# Reading mutations in a minibinder against BgtE-20090

The starting design is a 77-residue helical minibinder that lies across a patch of loops on BgtE-20090, a protein from the powdery mildew fungus Blumeria graminis. All structures and effects described here come from computation, not from experiment.

Target sequence: MKFNKVSSAIFAASIFGIIVAEQRYECDDVTFSMDYILRTANAVKTYPFHSVNHYPRKYVRASQGRGRENYIEFPLLPSEDIWRGEAFDHYLLMSPQFDTFNVYSYLKNHYECDIKYD

Starting binder sequence: QADLDNLSPNEAEAVDKVLLHLNDVKKGAKYRKVSVRSIKKSIKEGDFSPEVRAYLRQLLRRVKTAKVSAGGSSASQ

Folding the sequences together gives this model.
Amino acid sequence: MKFNKVSSAIFAASIFGIIVAEQRYECDDVTFSMDYILRTANAVKTYPFHSVNHYPRKYVRASQGRGRENYIEFPLLPSEDIWRGEAFDHYLLMSPQFDTFNVYSYLKNHYECDIKYD
Amino acid sequence: QADLDNLSPNEAEAVDKVLLHLNDVKKGAKYRKVSVRSIKKSIKEGDFSPEVRAYLRQLLRRVKTAKVSAGGSSASQ
């Protein structure tokens, strides 16, 4: 193996990082980098449900849409710090496989943030 | 201990509304007394399991005592 064994994670991060470097989420004059989204998702993987000030939690906005029944909500901050209980206006919605991400705003009567690419 | 991952639709809606009230109070975006009255009405009128009802009462106590965060001077009134 010419590639060391750490390479699976690095290789996946490189491929995923190419996509991530071109993608961001925008709403309410706030931008959430894909790096922040992935850092948040990685932290959420380690949290029992409801263990951080009532989050993470199952998606409660009743969409009977296929593939969203077990999606996971966790708040986001404009500072791009990992949320720990602060007041928030935005949240991350994640698939249970942590491979599909949407960002929502509670401002302006709740709406989905735009995905932008560079 | 309520099973928060197996809530009925009505229980999930009630928990969501109370958590949003808590967040609004932390932001200073909503008067605490209005939120407390709304939550008390929901708990009184809802058909909830005893465990979920107890959890909602616990959340109500947090709404009653929540501190307004550093962002509490929101321009929205």

In the binder's N-terminal loop, Leu4 and Asp5 meet target His50, and Asp5 also reaches target Lys58. Along helix 1, Asp16 pairs with target Arg57, Leu19 rests against target His54 and Arg57, and Leu20 leans on target Tyr106. Binder Asn23, Lys26 and Lys27 face the target loop running from Gly85 to Asp89. From helix 3, binder Tyr55, Leu59 and Arg62 gather around target His54.

Every mutation is in the binder, and each mutant is compared with the parent sequence, meaning the best design up to that point.

## p.Ala75Ser

Were the binder to take on p.Ala75Ser, the predicted result would be weaker binding. Ala75 sits in the C-terminal loop with no stable target contact, yet the serine mutant cannot be placed reliably on the target. The contacts do not explain why an added hydroxyl should matter here.

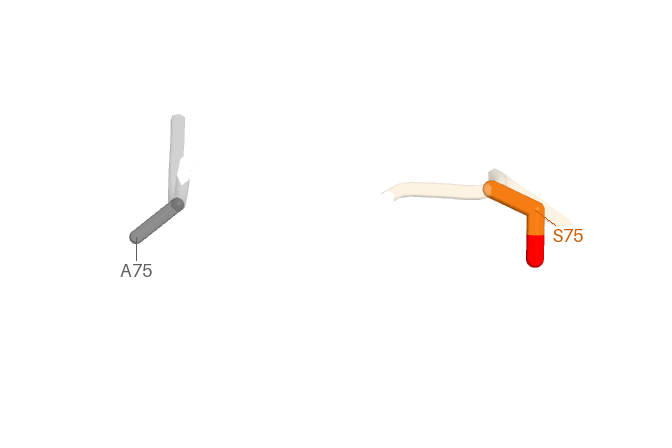
Close-up of p.Ala75Ser overlaid on the parent's pose, with the old side chain gray and the new one orange; target residues, blue elsewhere, are too distant to draw. The close-ups each come from a single predicted structure, whose polar contacts are dashed; the text goes by what most predictions agree on, which may be fewer bonds.

## p.Asp5Lys and p.Leu20Ile

The pairing of p.Asp5Lys and p.Leu20Ile is worth a look, because it is predicted to impair binding. Asp5 hydrogen bonds to target His50 and, through its own backbone, to target Lys58, while Leu20 touches target Tyr106. The mutant has no dependable binding geometry. Lysine may be repelled by target Lys58, and β-branched isoleucine suits a helix less well than leucine, but the two effects cannot be separated.

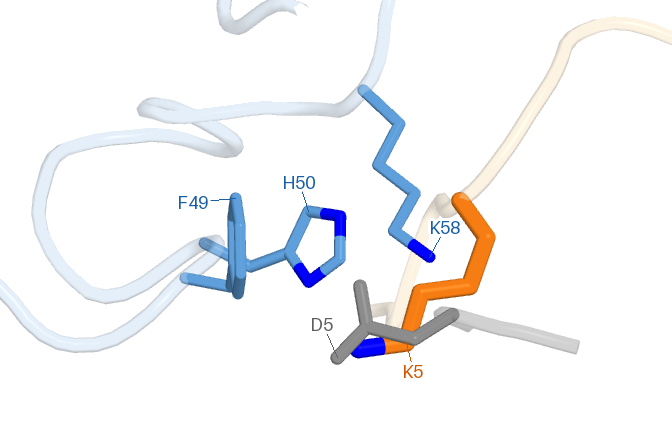
The p.Asp5Lys site beside target Phe49, His50 and Lys58.

## p.Asp5Met

Computationally, the binder carrying p.Asp5Met binds unfavorably compared with the parent sequence. Its placement is uncertain, so no new contacts can be read. Methionine adds no positive charge, which suggests that simply losing the aspartate, with its hydrogen bond to target His50 and its negative charge near target Lys58, is costly.

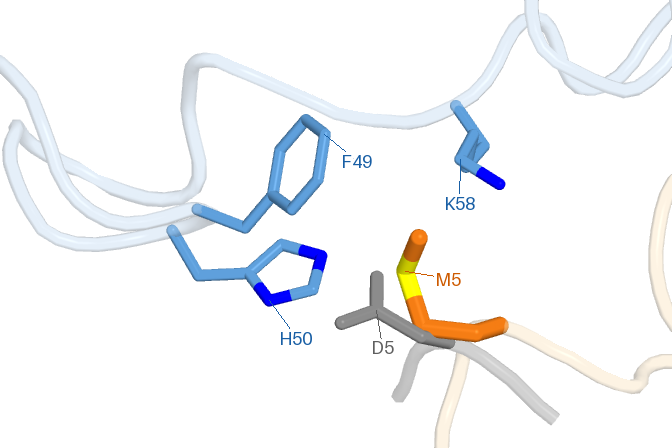
Target Phe49, His50 and Lys58 around p.Asp5Met.

## p.Leu19Trp and p.Asn23Met

Were p.Leu19Trp and p.Asn23Met introduced together, the expected result would be reduced binding. In the parent sequence, Leu19 fits against target His54 and Arg57, and Asn23 hydrogen bonds to the backbone of target Phe88. No clear arrangement emerges for the mutant. Tryptophan may be too bulky, and methionine cannot reproduce an amide's hydrogen bonding, so either could be responsible.

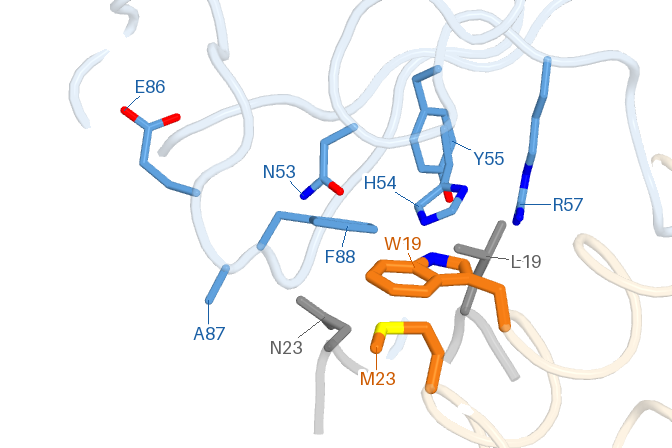
Close-up of p.Leu19Trp and p.Asn23Met, with target residues including His54, Arg57 and Phe88.

## p.Leu19Asn and p.Lys27Arg

The combination of p.Leu19Asn and p.Lys27Arg deserves a look, because it lowers modelled binding. Leu19 offers a nonpolar surface to target His54 and Arg57, while Lys27 lies against target Ala87 and forms a salt bridge with target Asp89. The mutant's position is unresolved. Arginine keeps the charge, so the smaller, polar asparagine is the likelier culprit, though neither mutation is tested alone.

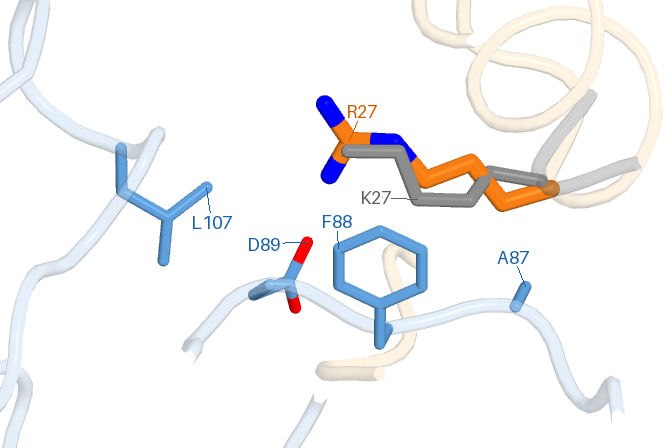
The p.Lys27Arg mutation overlaid on the parent's pose, near target Ala87, Phe88, Asp89 and Leu107.

## p.Gln1Ser

Computationally, the binder carrying p.Gln1Ser binds favorably compared with the parent sequence. Neither glutamine nor serine holds a lasting target contact from the tip of the N-terminal loop, so the interface offers no explanation. This mutant becomes the parent sequence.

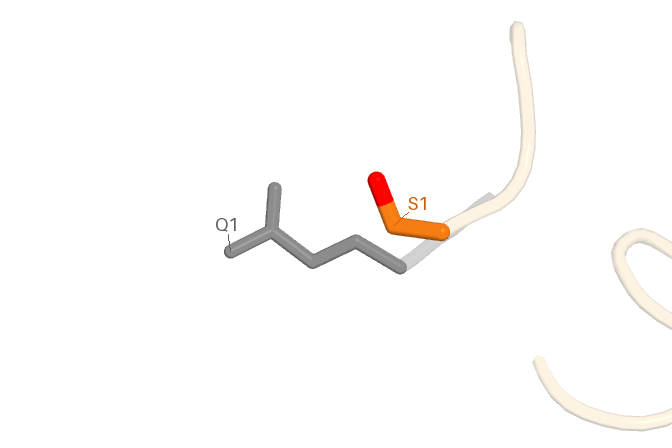
The p.Gln1Ser site, with no target residue near enough to draw.

## p.Leu19Val and p.Leu22Tyr

Were the binder to adopt p.Leu19Val and p.Leu22Tyr, the predicted result would be a large loss of binding. In the current parent sequence, Leu19 nestles against target His54, Tyr55 and Arg57, whereas Leu22 only grazes target His54. The mutant finds no convincing fit. Valine may be too short to fill leucine's place, and tyrosine could crowd the histidine.

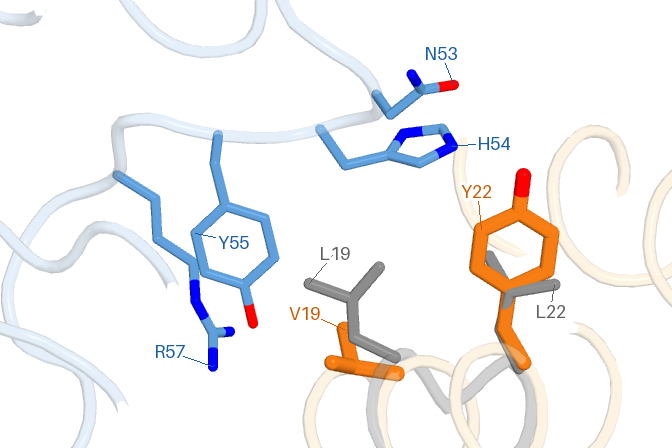
An overlay of p.Leu19Val and p.Leu22Tyr on the parent's pose, with target Asn53, His54, Tyr55 and Arg57.

## p.Leu20Glu and p.Arg37Lys

The pairing of p.Leu20Glu and p.Arg37Lys is worth examining, because it greatly improves predicted binding. Leu20 merely rests on target Tyr106. Glu20 keeps that packing, adds a hydrogen bond from its backbone to the same tyrosine, and forms a salt bridge with target Arg61. Binder Asp16 now pairs with Arg61 too.

Glutamate plausibly suits this spot because its methylenes can lie against a ring while its carboxylate reaches a positive charge. Position 37, in helix 2, stays off the target with either side chain, though that does not rule out a contribution. Both mutations are carried forward.

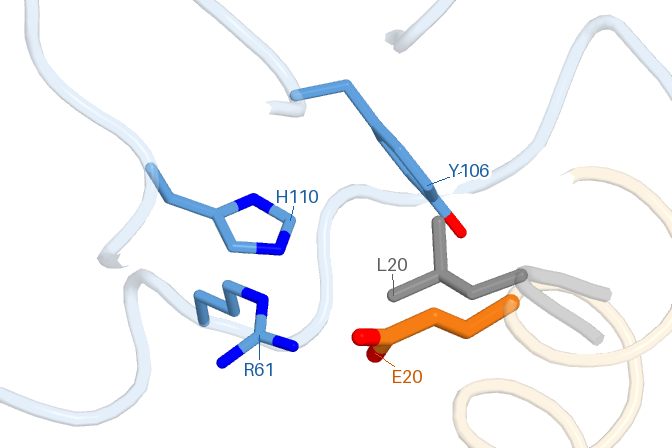
Close-up of p.Leu20Glu with target Arg61, Tyr106 and His110.

## p.Glu20Leu and p.Lys27Trp

In the calculations, the binder carrying p.Glu20Leu and p.Lys27Trp binds far less favorably than the parent sequence. Leu20 touches target Phe88 and Tyr106, and Trp27 touches target Glu86 and Ala87, but the salt bridges from these positions to target Arg61 and Asp89 are gone.

The binder also shifts. Its Asp16, Tyr31 and Arg32 pick up target Tyr106, Leu107 and Asp89, respectively, while Asp5 loses target Phe49 and its hydrogen bond to His50, and Leu19 leaves target Arg57. The new contacts apparently do not make up for the old ones.

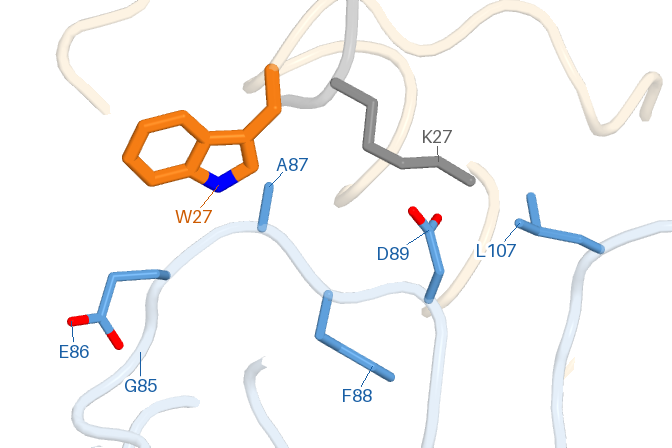
The p.Lys27Trp site with target Gly85 through Asp89 and Leu107.

## p.Asn23Leu

Were the binder to take on p.Asn23Leu, the expected result would be a steep drop in binding. Asn23 sits against target Phe88 and Tyr106 and hydrogen bonds to the Phe88 backbone. With leucine, the complex is no longer well defined. The side chains are similar in size, so the missing amide is the likely cause: even among aromatic rings, a backbone group needs a polar partner.

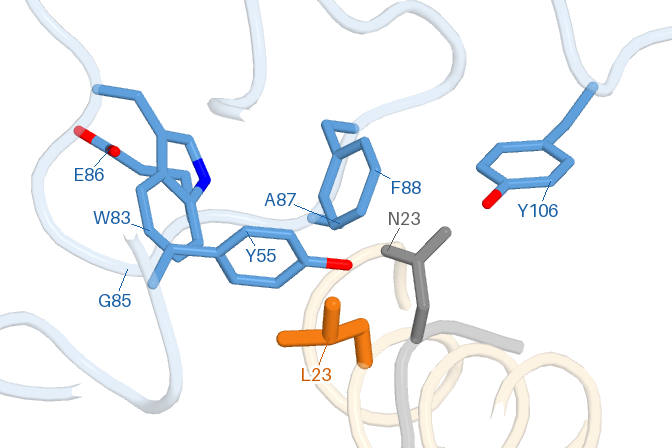
Close-up of p.Asn23Leu among target residues including Trp83, Ala87, Phe88 and Tyr106.

## p.Lys37Arg

The reversion p.Lys37Arg merits a look, because it weakens computed binding. Neither residue makes a persistent target contact, so the reason is unclear. The result does suggest that Lys37 contributed to the gain it shared with Glu20, and lysine stays in the parent sequence.

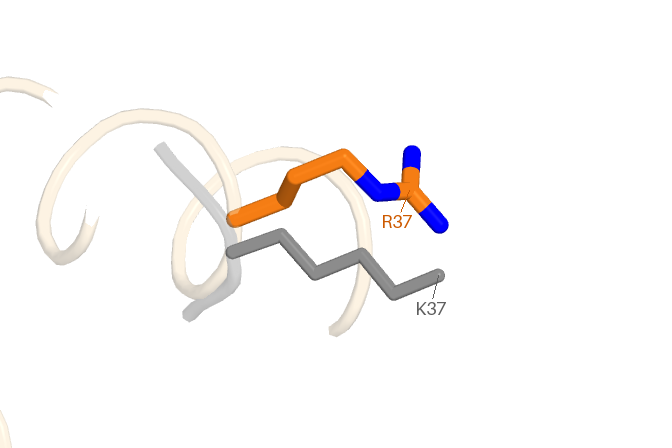
The p.Lys37Arg site, with no target residue within drawing distance.

## p.Asp5Leu and p.Lys26Leu

Computationally, the binder carrying p.Asp5Leu and p.Lys26Leu binds much more poorly than the parent sequence. Asp5 engages target Phe49, His50 and Lys58, while Lys26 hydrogen bonds to the backbone of target Gly85 and lies along target Ala87. The mutant yields no trustworthy placement. Leucine side chains cannot hydrogen bond, so the pair probably loosens two separate parts of the interface at once.

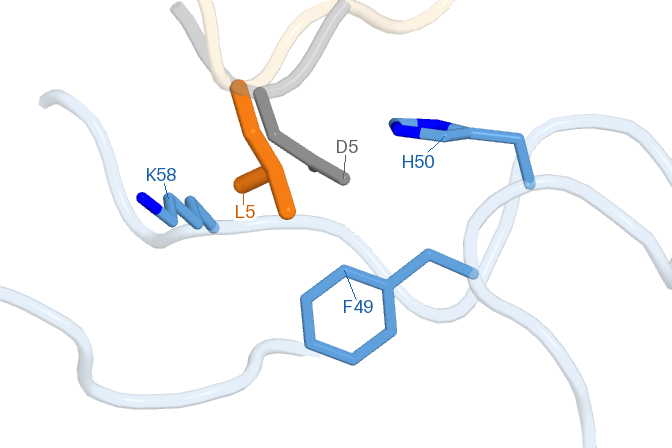
The p.Asp5Leu mutation laid onto the parent's pose, beside target Phe49, His50 and Lys58.

## p.Asn23Phe and p.Lys27Asn

Were p.Asn23Phe and p.Lys27Asn combined, the predicted result would be a major loss of binding. How this mutant sits is uncertain. Phenylalanine cannot supply Asn23's hydrogen bond to the target Phe88 backbone, and a short, neutral asparagine cannot replace Lys27's salt bridge to target Asp89. The earlier leucine mutant suggests that losing Asn23 could be enough by itself.

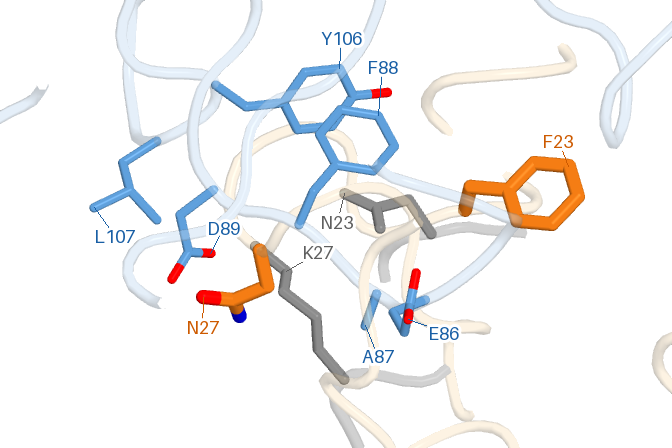
An overlay of p.Asn23Phe and p.Lys27Asn on the parent's pose, with target residues including Phe88, Asp89 and Tyr106.

## p.Asp16Glu

The mutation p.Asp16Glu is worth a look, because it is expected to impair binding. Asp16 forms salt bridges with target Arg57 and Arg61 and touches target Val60. Glu16 lies against both arginines but keeps only the bridge to Arg61, and the Val60 contact goes. With the charge unchanged, the extra methylene seems to put the carboxylate out of register.

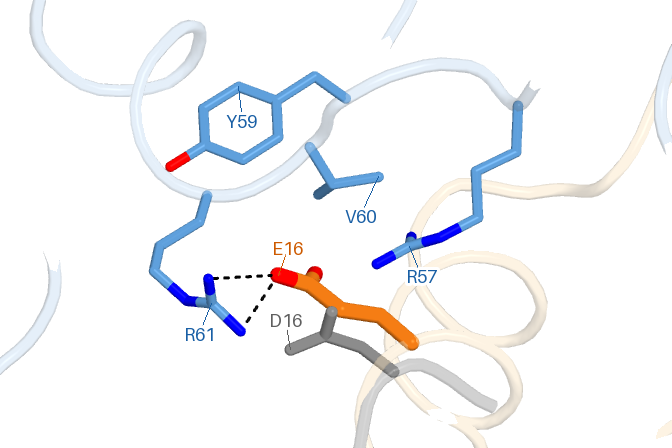
Target Arg57, Tyr59, Val60 and Arg61 around p.Asp16Glu.

## p.Glu20Met and p.His21Asn

As modelled, the binder carrying p.Glu20Met and p.His21Asn binds far less well than the parent sequence. Met20 still rests on target Tyr106, but the salt bridge to target Arg61 and the hydrogen bond to Tyr106 disappear. Binder Lys26 also loses touch with target Ala87. Position 21 has no regular target contact before or after, so the lost carboxylate is the likelier cause, although asparagine could also destabilize helix 1.

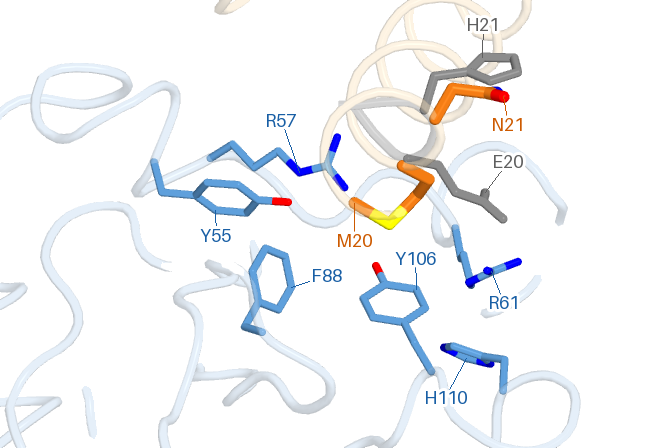
Close-up of p.Glu20Met and p.His21Asn, with target residues including Arg61, Phe88 and Tyr106.

## p.Val18Ala and p.Arg62Glu

Were the binder to take on p.Val18Ala and p.Arg62Glu, the predicted result would be a large improvement in binding. In the parent sequence Arg62 only brushes target His54, whereas Glu62 packs against it and forms a hydrogen bond. Binder Tyr55 gains packing on the same histidine, and Lys27 trades its contact with target Ala87 for a hydrogen bond to the target Phe88 backbone.

A carboxylate is a natural acceptor for a histidine NH, which may explain the gain. Position 18 stays off the target, but alanine favors a helix more than valine does, so the credit cannot be assigned to one mutation. Both enter the parent sequence.

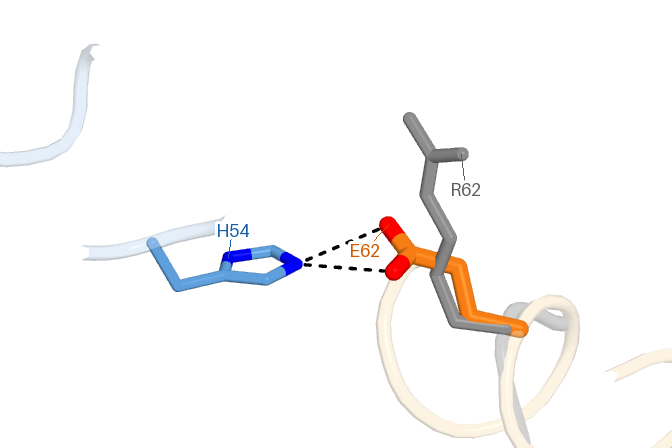
The p.Arg62Glu site beside target His54.

## p.Lys26Met

The mutation p.Lys26Met deserves attention, because it sharply reduces predicted binding. Methionine keeps lysine's contact with target Ala87 and adds target Glu86, but loses the hydrogen bond to the target Gly85 backbone. The binder moves, and its Lys27 and Ser69 lose their hydrogen bonds to the backbones of target Phe88 and Ala87. Lysine's amino group therefore appears to help align the binder along this whole loop.

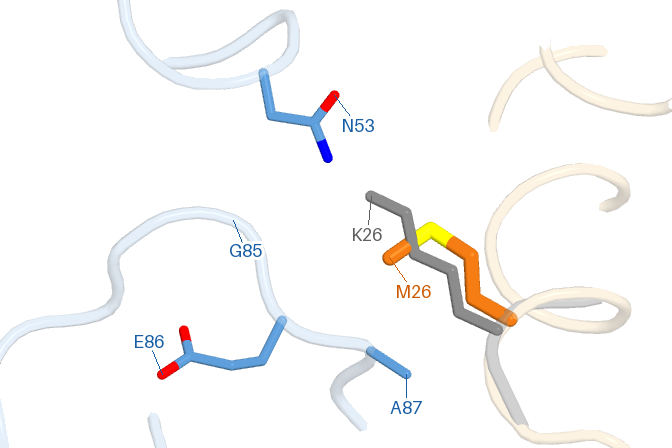
Close-up of p.Lys26Met with target Asn53, Gly85, Glu86 and Ala87.

## p.Ala12Met

Computationally, the binder carrying p.Ala12Met binds comparably to the parent sequence. Ala12, in helix 1, touches target Val60, while methionine reaches target Tyr59 instead. Binder Asp16 likewise leaves Val60 to pack against and hydrogen bond with Tyr59, and Asp5 loses its backbone hydrogen bond to target Lys58. Gains and losses seem to cancel, and Ala12 is kept.

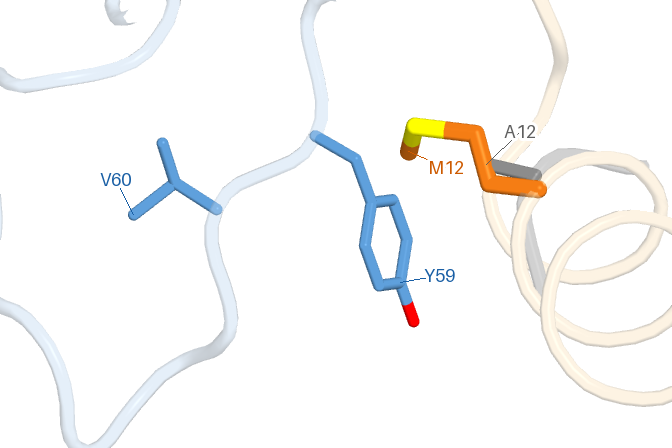
The p.Ala12Met site with target Tyr59 and Val60.

## What this target wants from a binder

The best design of the series carries p.Gln1Ser, p.Val18Ala, p.Leu20Glu, p.Arg37Lys and p.Arg62Glu. It is predicted to bind far better than the starting design, and its interface is modelled with confidence.

Final binder sequence: SADLDNLSPNEAEAVDKALEHLNDVKKGAKYRKVSVKSIKKSIKEGDFSPEVRAYLRQLLREVKTAKVSAGGSSASQ

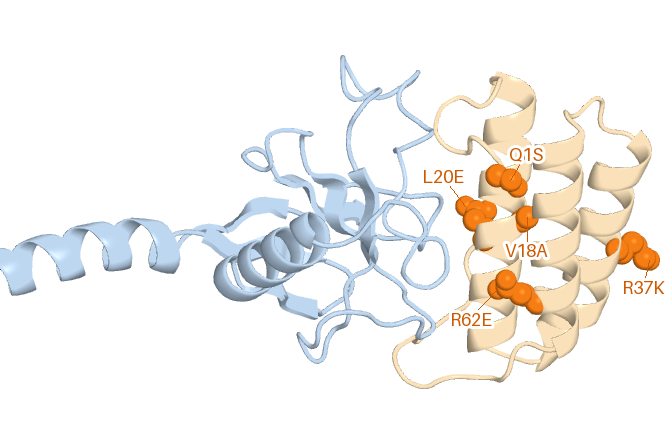
The whole final complex, with the target pale blue, the binder pale orange and side chains that differ from the start shown as orange spheres.

The predictions favor acidic side chains facing the target's basic residues and histidines. Binder Asp5 serves target His50 and Lys58. Asp16 bridges target Arg57 and Arg61, where the longer glutamate does less well, and Glu20 reaches Arg61 while resting on target Tyr106. Around target His54, the favored arrangement combines packing from binder Leu19 and Leu59 with hydrogen bonds from binder Tyr55 and Glu62. The evidence for Leu19, Glu20 and Glu62 comes from double mutants, so their individual shares remain inferred.

Along the target loop from Gly85 to Asp89, the predictions favor polar partners for the backbone: an amide at binder position 23 and lysines at 26 and 27, with Lys27 also pairing with target Asp89. Single mutants support Asn23 and Lys26 directly. In the binder's tail, Ser69, Gly72 and Ser74 add hydrogen bonds to the same loop. Ser1, Lys37 and Ala75 are also preferred over the alternatives tried, for reasons the contacts do not reveal.

The main thing to avoid is exchanging a hydrogen bond or salt bridge for hydrophobic bulk. Every mutant that does so at binder position 5, 20, 23, 26 or 27 is predicted to bind less well than its parent sequence.